# Reshaping an antibody interface on an ArsR family regulator

A lysine on one of the target's strands stands out at this site, held between aspartates of the antibody light chain. Nearby, the heavy chain covers a hydrophobic surface of isoleucine, leucine and aromatic side chains. The target is an ArsR family transcriptional regulator from Nitrososphaeria.

Target sequence: MLIINNNELKQNILTALADKEMLKILNLSMYNSKSVNDLIRESDISYTTVYRKIKWLLDKELLVIDKINLSPEGKKFTTFRSVLRSIVIRYKQNEIIVEAEKNVDLIGKIGGHFFSIHNTM

Starting antibody Fv: VH: QVQLVQSGAEVKKPGASVKVSCKASGYSIKYLEIHWVRQAPGQRLEWMGWILGFNGETKYSQKFQGRVTITRDTSASTAYMELSSLRSEDTAVYYCAGASLIPGPLNSDAYWGQGTLVTVSS VL: DIQMTQSPSTLSASVGDRVTITCRASQSINDVLAWYQQKPGKAPKLLIYDADNLESGVPSRFSGSGSGTEFTLTISSLQPDDFATYYCQQGYEEPLTFGQGTKVEIK

Here is the predicted structure of the unmutated complex.
Amino acid sequence: MLIINNNELKQNILTALADKEMLKILNLSMYNSKSVNDLIRESDISYTTVYRKIKWLLDKELLVIDKINLSPEGKKFTTFRSVLRSIVIRYKQNEIIVEAEKNVDLIGKIGGHFFSIHNTM
Amino acid sequence: QVQLVQSGAEVKKPGASVKVSCKASGYSIKYLEIHWVRQAPGQRLEWMGWILGFNGETKYSQKFQGRVTITRDTSASTAYMELSSLRSEDTAVYYCAGASLIPGPLNSDAYWGQGTLVTVSS
Amino acid sequence: DIQMTQSPSTLSASVGDRVTITCRASQSINDVLAWYQQKPGKAPKLLIYDADNLESGVPSRFSGSGSGTEFTLTISSLQPDDFATYYCQQGYEEPLTFGQGTKVEIK
Repeated sequence: MLIINNNELKQNILTALADKEMLKILNLSMYNSKSVNDLIRESDISYTTVYRKIKWLLDKELLVIDKINLSPEGKKFTTFRSVLRSIVIRYKQNEIIVEAEKNVDLIGKIGGHFFSIHNTM
Repeated sequence: QVQLVQSGAEVKKPGASVKVSCKASGYSIKYLEIHWVRQAPGQRLEWMGWILGFNGETKYSQKFQGRVTITRDTSASTAYMELSSLRSEDTAVYYCAGASLIPGPLNSDAYWGQGTLVTVSS
Repeated sequence: DIQMTQSPSTLSASVGDRVTITCRASQSINDVLAWYQQKPGKAPKLLIYDADNLESGVPSRFSGSGSGTEFTLTISSLQPDDFATYYCQQGYEEPLTFGQGTKVEIK
């Protein structure tokens, strides 16, 4: 578990956890690579909402592109993974402390450089 | 709106190298697959290769393997194509073209740069 | 490599004409075919993707059809803005390949 010291990242984590649909997306993609279609099917959230929330999660670096896949029809499609696995939030004496466990399999991708900078605050 | 803006025209001598840039605005290049294609005067478009913005993985056309290098700088939101050992046959307009790695509900999400003329002459 | 062959190479037409351009792939590409319009000095503009899907902002007079090895771009009523060169492109396997183009000229 690492303490998240970056205030912007901390705020974005709290925002995502407070959003039921974002939380579903993160949970579904925590241990398995998920396409947009996988997320729609498994979450029962509309396509436009899943697309919008995936984009937000990618922009805030809480979700990453994991793989570019090839369908049987010969079309490329993207699958995604949550950057974080375990998140613990403590509120004590007007202070919010966020601790998170990185998804180790993603360290060699975009997320590794991001967490190196923000986790050493 | 996503825009791809390329560097300006270049005149090179045979044997030199050229590096063309392609800057993405309105969308981070890390969410794009950037292709490079060229078009010699009066000829069809010819695919040279692609780069994935998010991880830097590349694929090159076998015709250009060994002479072309495609790179990107995510902090500058810019892709680059470098072609070495230039010959007169390399005179062409060079285009970058981007495809979004995150499918939108309404569009194919394909974007083209304005093109960069590279002239190779003695 | 998958070779793409267009016909005709040049087409003379008048405003209001129905224009049909064909594209043949040397092997099946399913429906992974795009059509582009290109005017002199300009980058290609995407018209049709996946054989028959109209790109957003492209006039409805443009349509595409086909699958496998044979594909068609149709302009139902040619307009002055449509005089250009048209290319097909397969995206099924690398290297990505383009047709030789069809120039649509004023009759």

HC and LC mark residues of the antibody's heavy and light chains, each numbered sequentially; residues without a prefix belong to the target. All structures and changes in binding here are computed, not measured. Each variant is compared with the parent sequence, the best design up to that point.

## HC L52A

HC Leu52, in CDR-H2, rests against Ile68 on a target strand. With alanine in its place, predicted binding holds steady. The pose shifts and the methyl group only grazes Ile68, suggesting that the leucine's packing contributes little in this setting.

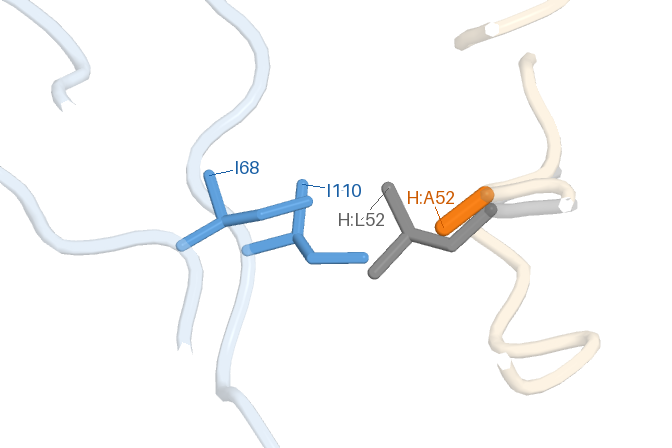
HC L52A beside Ile68 and Ile110, with the old binder laid onto the new pose, the old side chain gray, the new one orange and target residues blue. Here and below, any dashes link polar atoms that lie close in one sampled model; some don't hold up in repeat predictions, and the text doesn't count them.

## HC K30T and LC V32I

HC Lys30, in CDR-H1, forms a salt bridge with Glu61, while LC Val32, in CDR-L1, lies against Lys75. Incorporating both substitutions is predicted to boost affinity, and they enter the parent sequence.

The pose shifts, HC Thr30 gives up the salt bridge and just brushes Ile65, and LC Ile32 covers Gly74 as well as Lys75. LC Tyr92 loses its packing against Gly74. The isoleucine's extra carbon may fill space over the glycine, but neither substitution can be credited alone.

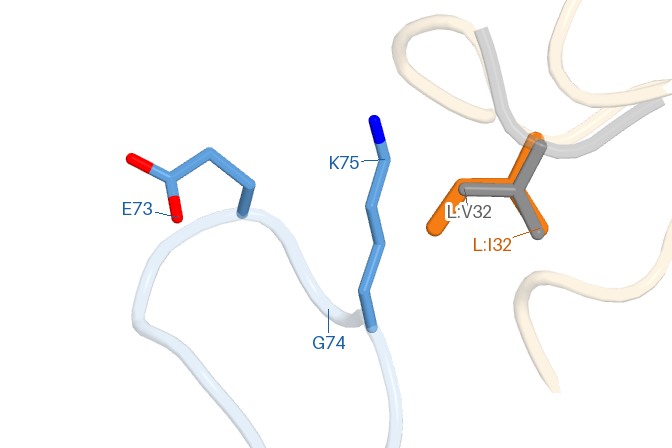
LC V32I beside Glu73, Gly74 and Lys75.

## HC L52A in the HC Thr30, LC Ile32 background

In this parent sequence, HC Leu52 only skims Ile68. The modelled outcome of shortening it to alanine is a loss of binding, so leucine stays. Alanine skims Ile68 too, and although the pose moves, the contacts do not explain the loss.

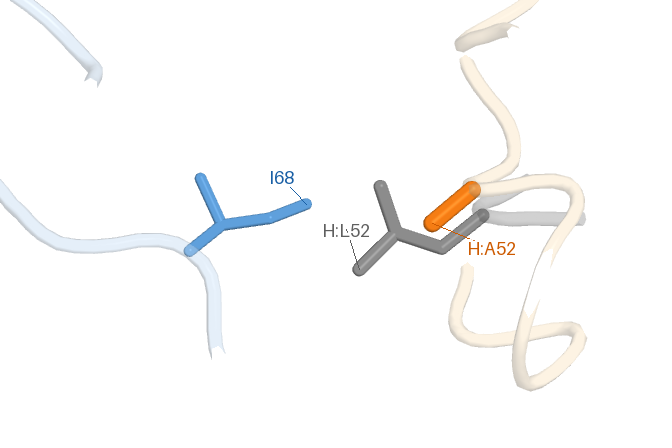
HC L52A beside Ile68.

## HC F54M

HC Phe54, in CDR-H2, lies across Ile65 and Ile68. Methionine leaves the antibody a much weaker binder in the prediction and is not kept. The pose shifts, and the new side chain holds Ile65 but misses Ile68. A broad, rigid ring probably spans these branched side chains better than a flexible thioether can.

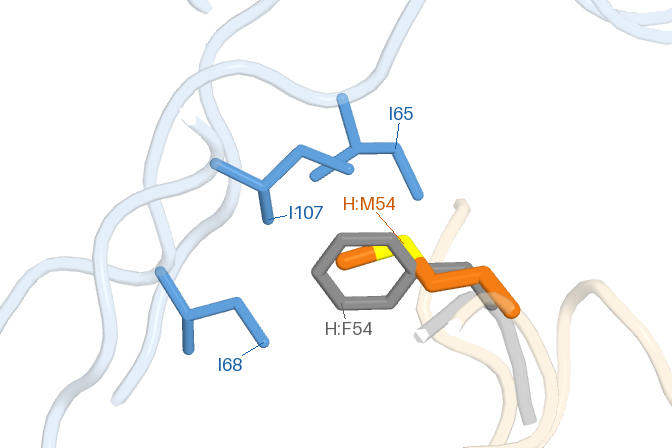
HC F54M near Ile65, Ile68 and Ile107, with the old binder laid onto the new pose.

## HC L101N

HC Leu101, in CDR-H3, also contacts Ile65 and Ile68, while its backbone hydrogen-bonds to Thr78. With asparagine here, computed binding drops, and leucine is retained.

The backbone bond and the Ile68 contact survive in a shifted pose. Ile65 loses contact with this position and with HC Tyr31, though HC Ile102 now reaches it. The likely cost is placing a polar amide against hydrocarbon that cannot satisfy its hydrogen bonds.

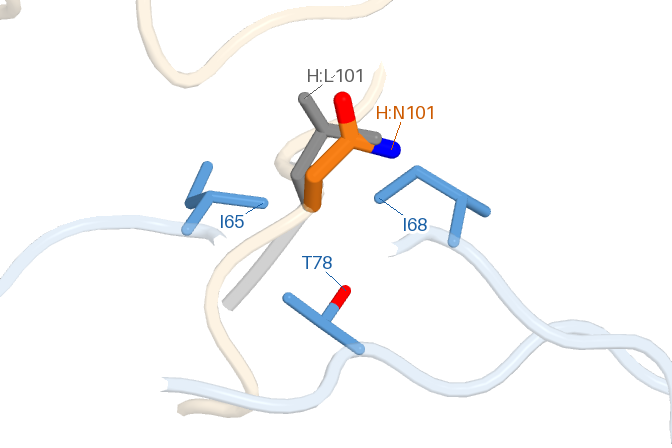
HC L101N with Ile65, Ile68 and Thr78.

## HC Y31F and HC E33L

In CDR-H1, HC Tyr31 touches Leu58 and Ile65 and hydrogen-bonds to the Leu58 backbone, while HC Glu33 forms a salt bridge with Lys76. Incorporating this pair is expected to reduce affinity, so the parent sequence stands.

The pose shifts, HC Phe31 keeps only the Leu58 packing, and HC Leu33 scarcely reaches Ser116. Losing the hydrogen bond, the salt bridge or both could account for the result, since the more hydrophobic side chains find little in return.

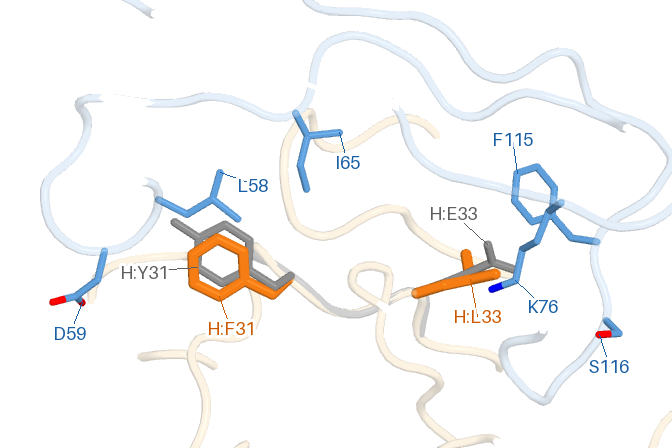
HC Y31F and HC E33L with Leu58, Ile65, Lys76 and Ser116, the old binder laid onto the new pose.

## HC D109L

HC Asp109, toward the end of CDR-H3, makes no persistent contact with the target. The predicted outcome of leucine here is a gain in binding, and it is carried forward.

The leucine makes no lasting contact either, but the loop engages differently. HC Leu106 gains Lys76 and Phe77, and HC Pro103 takes over Tyr51 from HC Ile102. The HC Gly104 backbone bond to Tyr47 is lost, as is the contact of HC Tyr31 with Ile65. The benefit seems indirect, perhaps through a change in the loop's preferred shape.

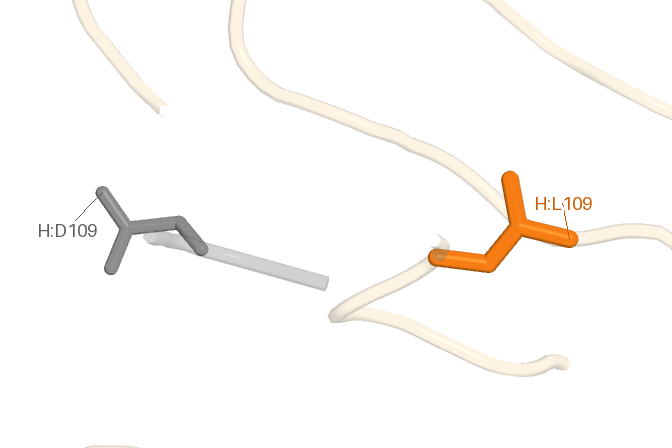
HC D109L, with the old binder laid onto the new pose and no target residue close enough to draw.

## HC S28T

HC Ser28, in CDR-H1, has no stable partner on the target. Threonine leaves the antibody an equally good binder in the model, and serine stays. The new side chain finds no partner either, so its extra methyl presumably has nothing to bury against.

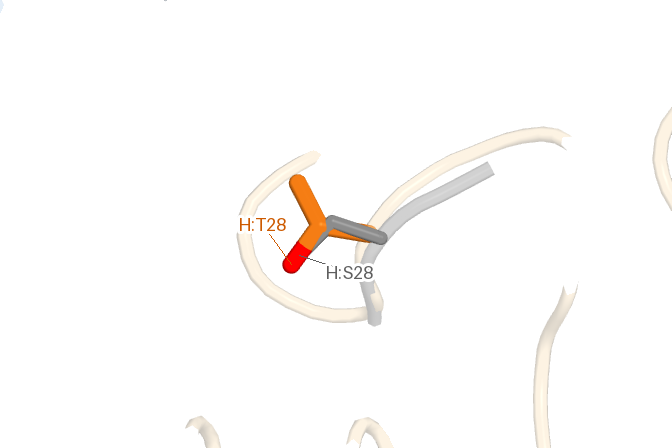
HC S28T, with no target residue close enough to draw.

## HC L52A in the HC Leu109 background

HC Leu52 is now back against Ile68. With alanine substituted, modelled binding holds about level, and the parent sequence is unchanged. The Ile68 contact fades, while HC Phe54 picks up Lys67 and HC Leu101 settles against Thr78. These neighbours may compensate for the smaller side chain.

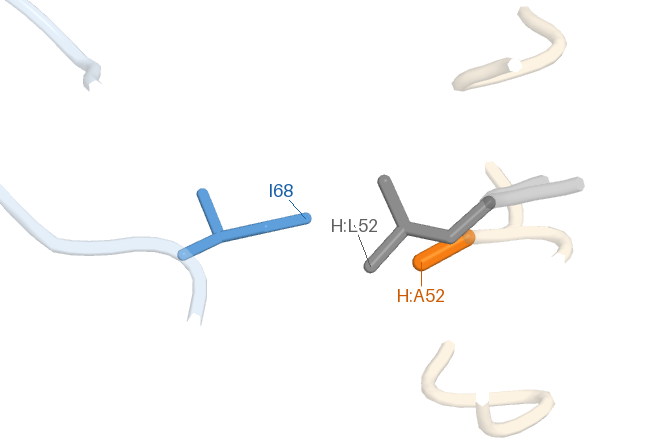
HC L52A next to Ile68.

## LC Y92H

LC Tyr92, in CDR-L3, lies over Gly74 in the current parent sequence. Incorporating histidine is not predicted to alter affinity appreciably, so tyrosine remains. The smaller ring only brushes Glu73 and Gly74, which suggests that close packing here adds little.

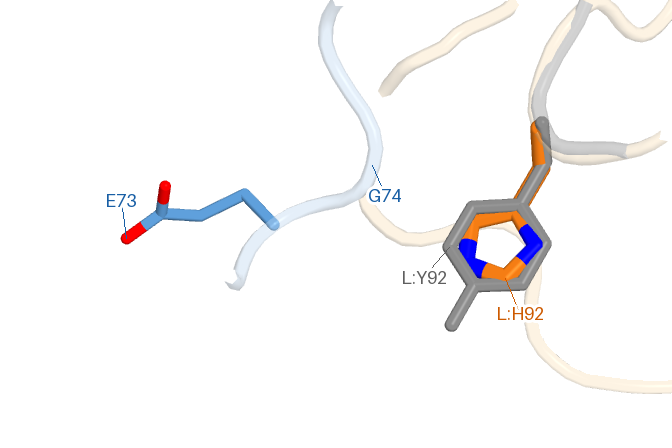
LC Y92H beside Glu73 and Gly74.

## HC P103T

HC Pro103, in CDR-H3, sits against Tyr51 on a target helix. The computed outcome of threonine is a gain in binding, and it joins the parent sequence. HC Thr103 keeps the Tyr51 contact, and HC Tyr31 gains one with Lys55. Releasing proline's backbone constraint may let the loops settle better against the helix.

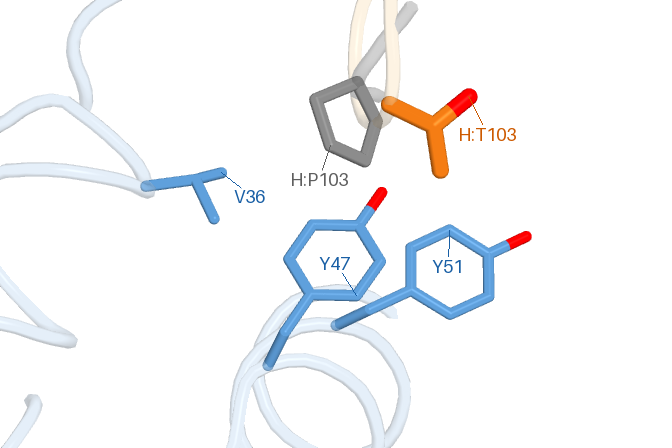
HC P103T with Val36, Tyr47 and Tyr51.

## LC I32L

LC Ile32 covers Gly74 and Lys75. Leucine leaves the antibody about as good a binder by prediction and is not adopted. It covers the same residues, although HC Asn107 loses its packing against Lys75. Aliphatic bulk may matter more here than where the side chain branches.

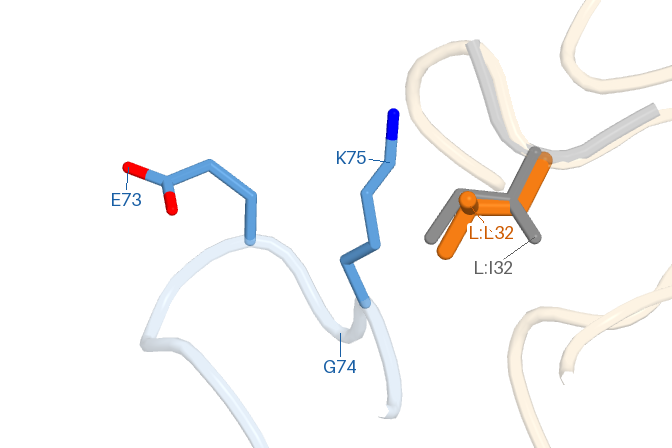
LC I32L beside Glu73, Gly74 and Lys75.

## HC Y31L

HC Tyr31 now contacts Lys55, Leu58 and Asp59, hydrogen-bonding to the backbone and side chain of Asp59. With leucine here, predicted binding holds steady, and tyrosine is kept.

Leucine retains the Lys55 and Leu58 packing without the hydrogen bonds, so hydrophobic contact may suffice. That points toward HC E33L as the cause of the earlier paired loss, although neither of those substitutions is tested alone.

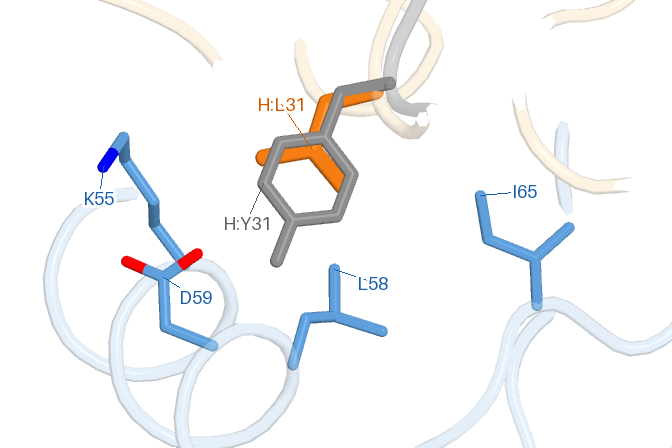
HC Y31L with Lys55, Leu58, Asp59 and Ile65.

## HC F54Y and LC Y92F

HC Phe54 spans Ile65 and Ile68, and LC Tyr92 rests on Gly74. Adding a hydroxyl to the first ring and removing it from the second should leave affinity about the same, per the model, and neither substitution is carried forward. Both rings keep their partners. The hydroxyls probably matter little, though opposing effects could cancel.

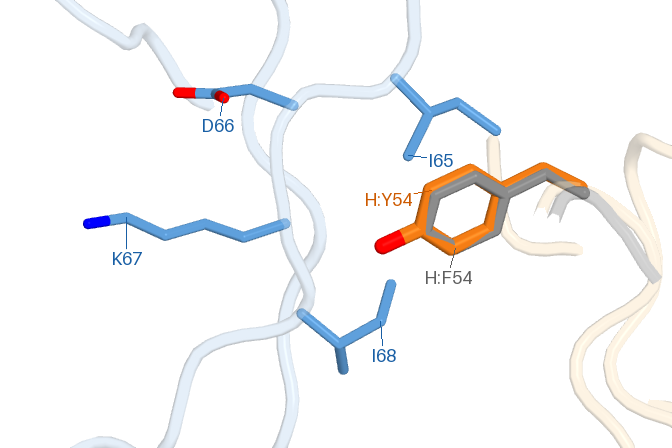
HC F54Y with Ile65, Asp66, Lys67 and Ile68.

## LC D31Q

LC Asp31, in CDR-L1, forms a salt bridge with Lys75. The predicted outcome of glutamine is no real change in binding, and aspartate stays. Glutamine makes no lasting target contact. The bridge may be dispensable because LC Asp50, in CDR-L2, also pairs with Lys75.

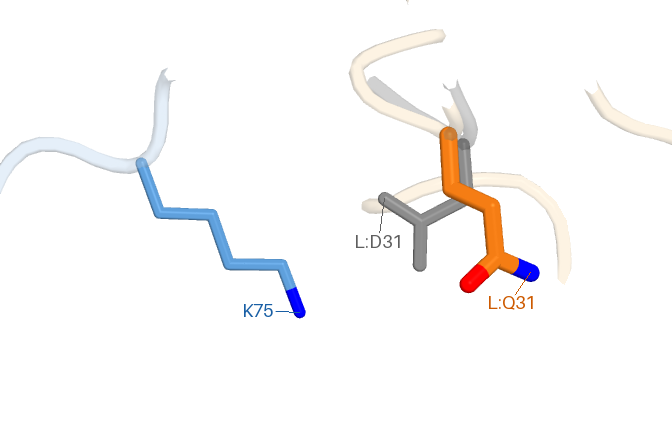
LC D31Q beside Lys75.

## The design with HC K30T, P103T and D109L and LC V32I

The best design overall carries these four substitutions. It is predicted to bind far better than the starting antibody, and its interface is modelled with confidence.

Final sequence: VH: QVQLVQSGAEVKKPGASVKVSCKASGYSITYLEIHWVRQAPGQRLEWMGWILGFNGETKYSQKFQGRVTITRDTSASTAYMELSSLRSEDTAVYYCAGASLITGPLNSLAYWGQGTLVTVSS VL: DIQMTQSPSTLSASVGDRVTITCRASQSINDILAWYQQKPGKAPKLLIYDADNLESGVPSRFSGSGSGTEFTLTISSLQPDDFATYYCQQGYEEPLTFGQGTKVEIK

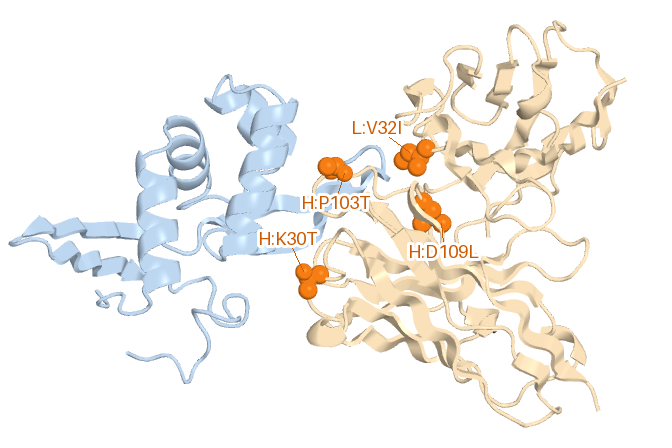
The whole final complex, with the target pale blue, the binder pale orange and side chains that differ from the start as orange spheres.

## What the predictions favor

Over Ile65 and Ile68, the predictions favor an aromatic ring at HC 54 and a hydrophobic side chain such as leucine at HC 101, whose backbone bonds to Thr78. Along the helix bearing Tyr51, Lys55 and Leu58, the preferred arrangement has HC Ile102, threonine rather than proline at HC 103, and tyrosine or leucine at HC 31. Leucine is favored over aspartate at HC 109, apparently for its effect on CDR-H3.

The strand from Gly74 to Phe77 takes both packing and complementary charge. Isoleucine or leucine suits LC 32, HC Leu106 and HC Asn107 lie along the strand, and LC Asp50 and HC Glu33 meet Lys75 and Lys76, respectively. HC 28, LC 31 and LC 92 tolerate the substitutions tried.

The predictions argue most strongly against methionine at HC 54. They also disfavor asparagine at HC 101 and removing the polar groups of HC 31 and HC 33 together. HC Leu52 is best retained, since alanine is neutral or harmful depending on the surrounding sequence.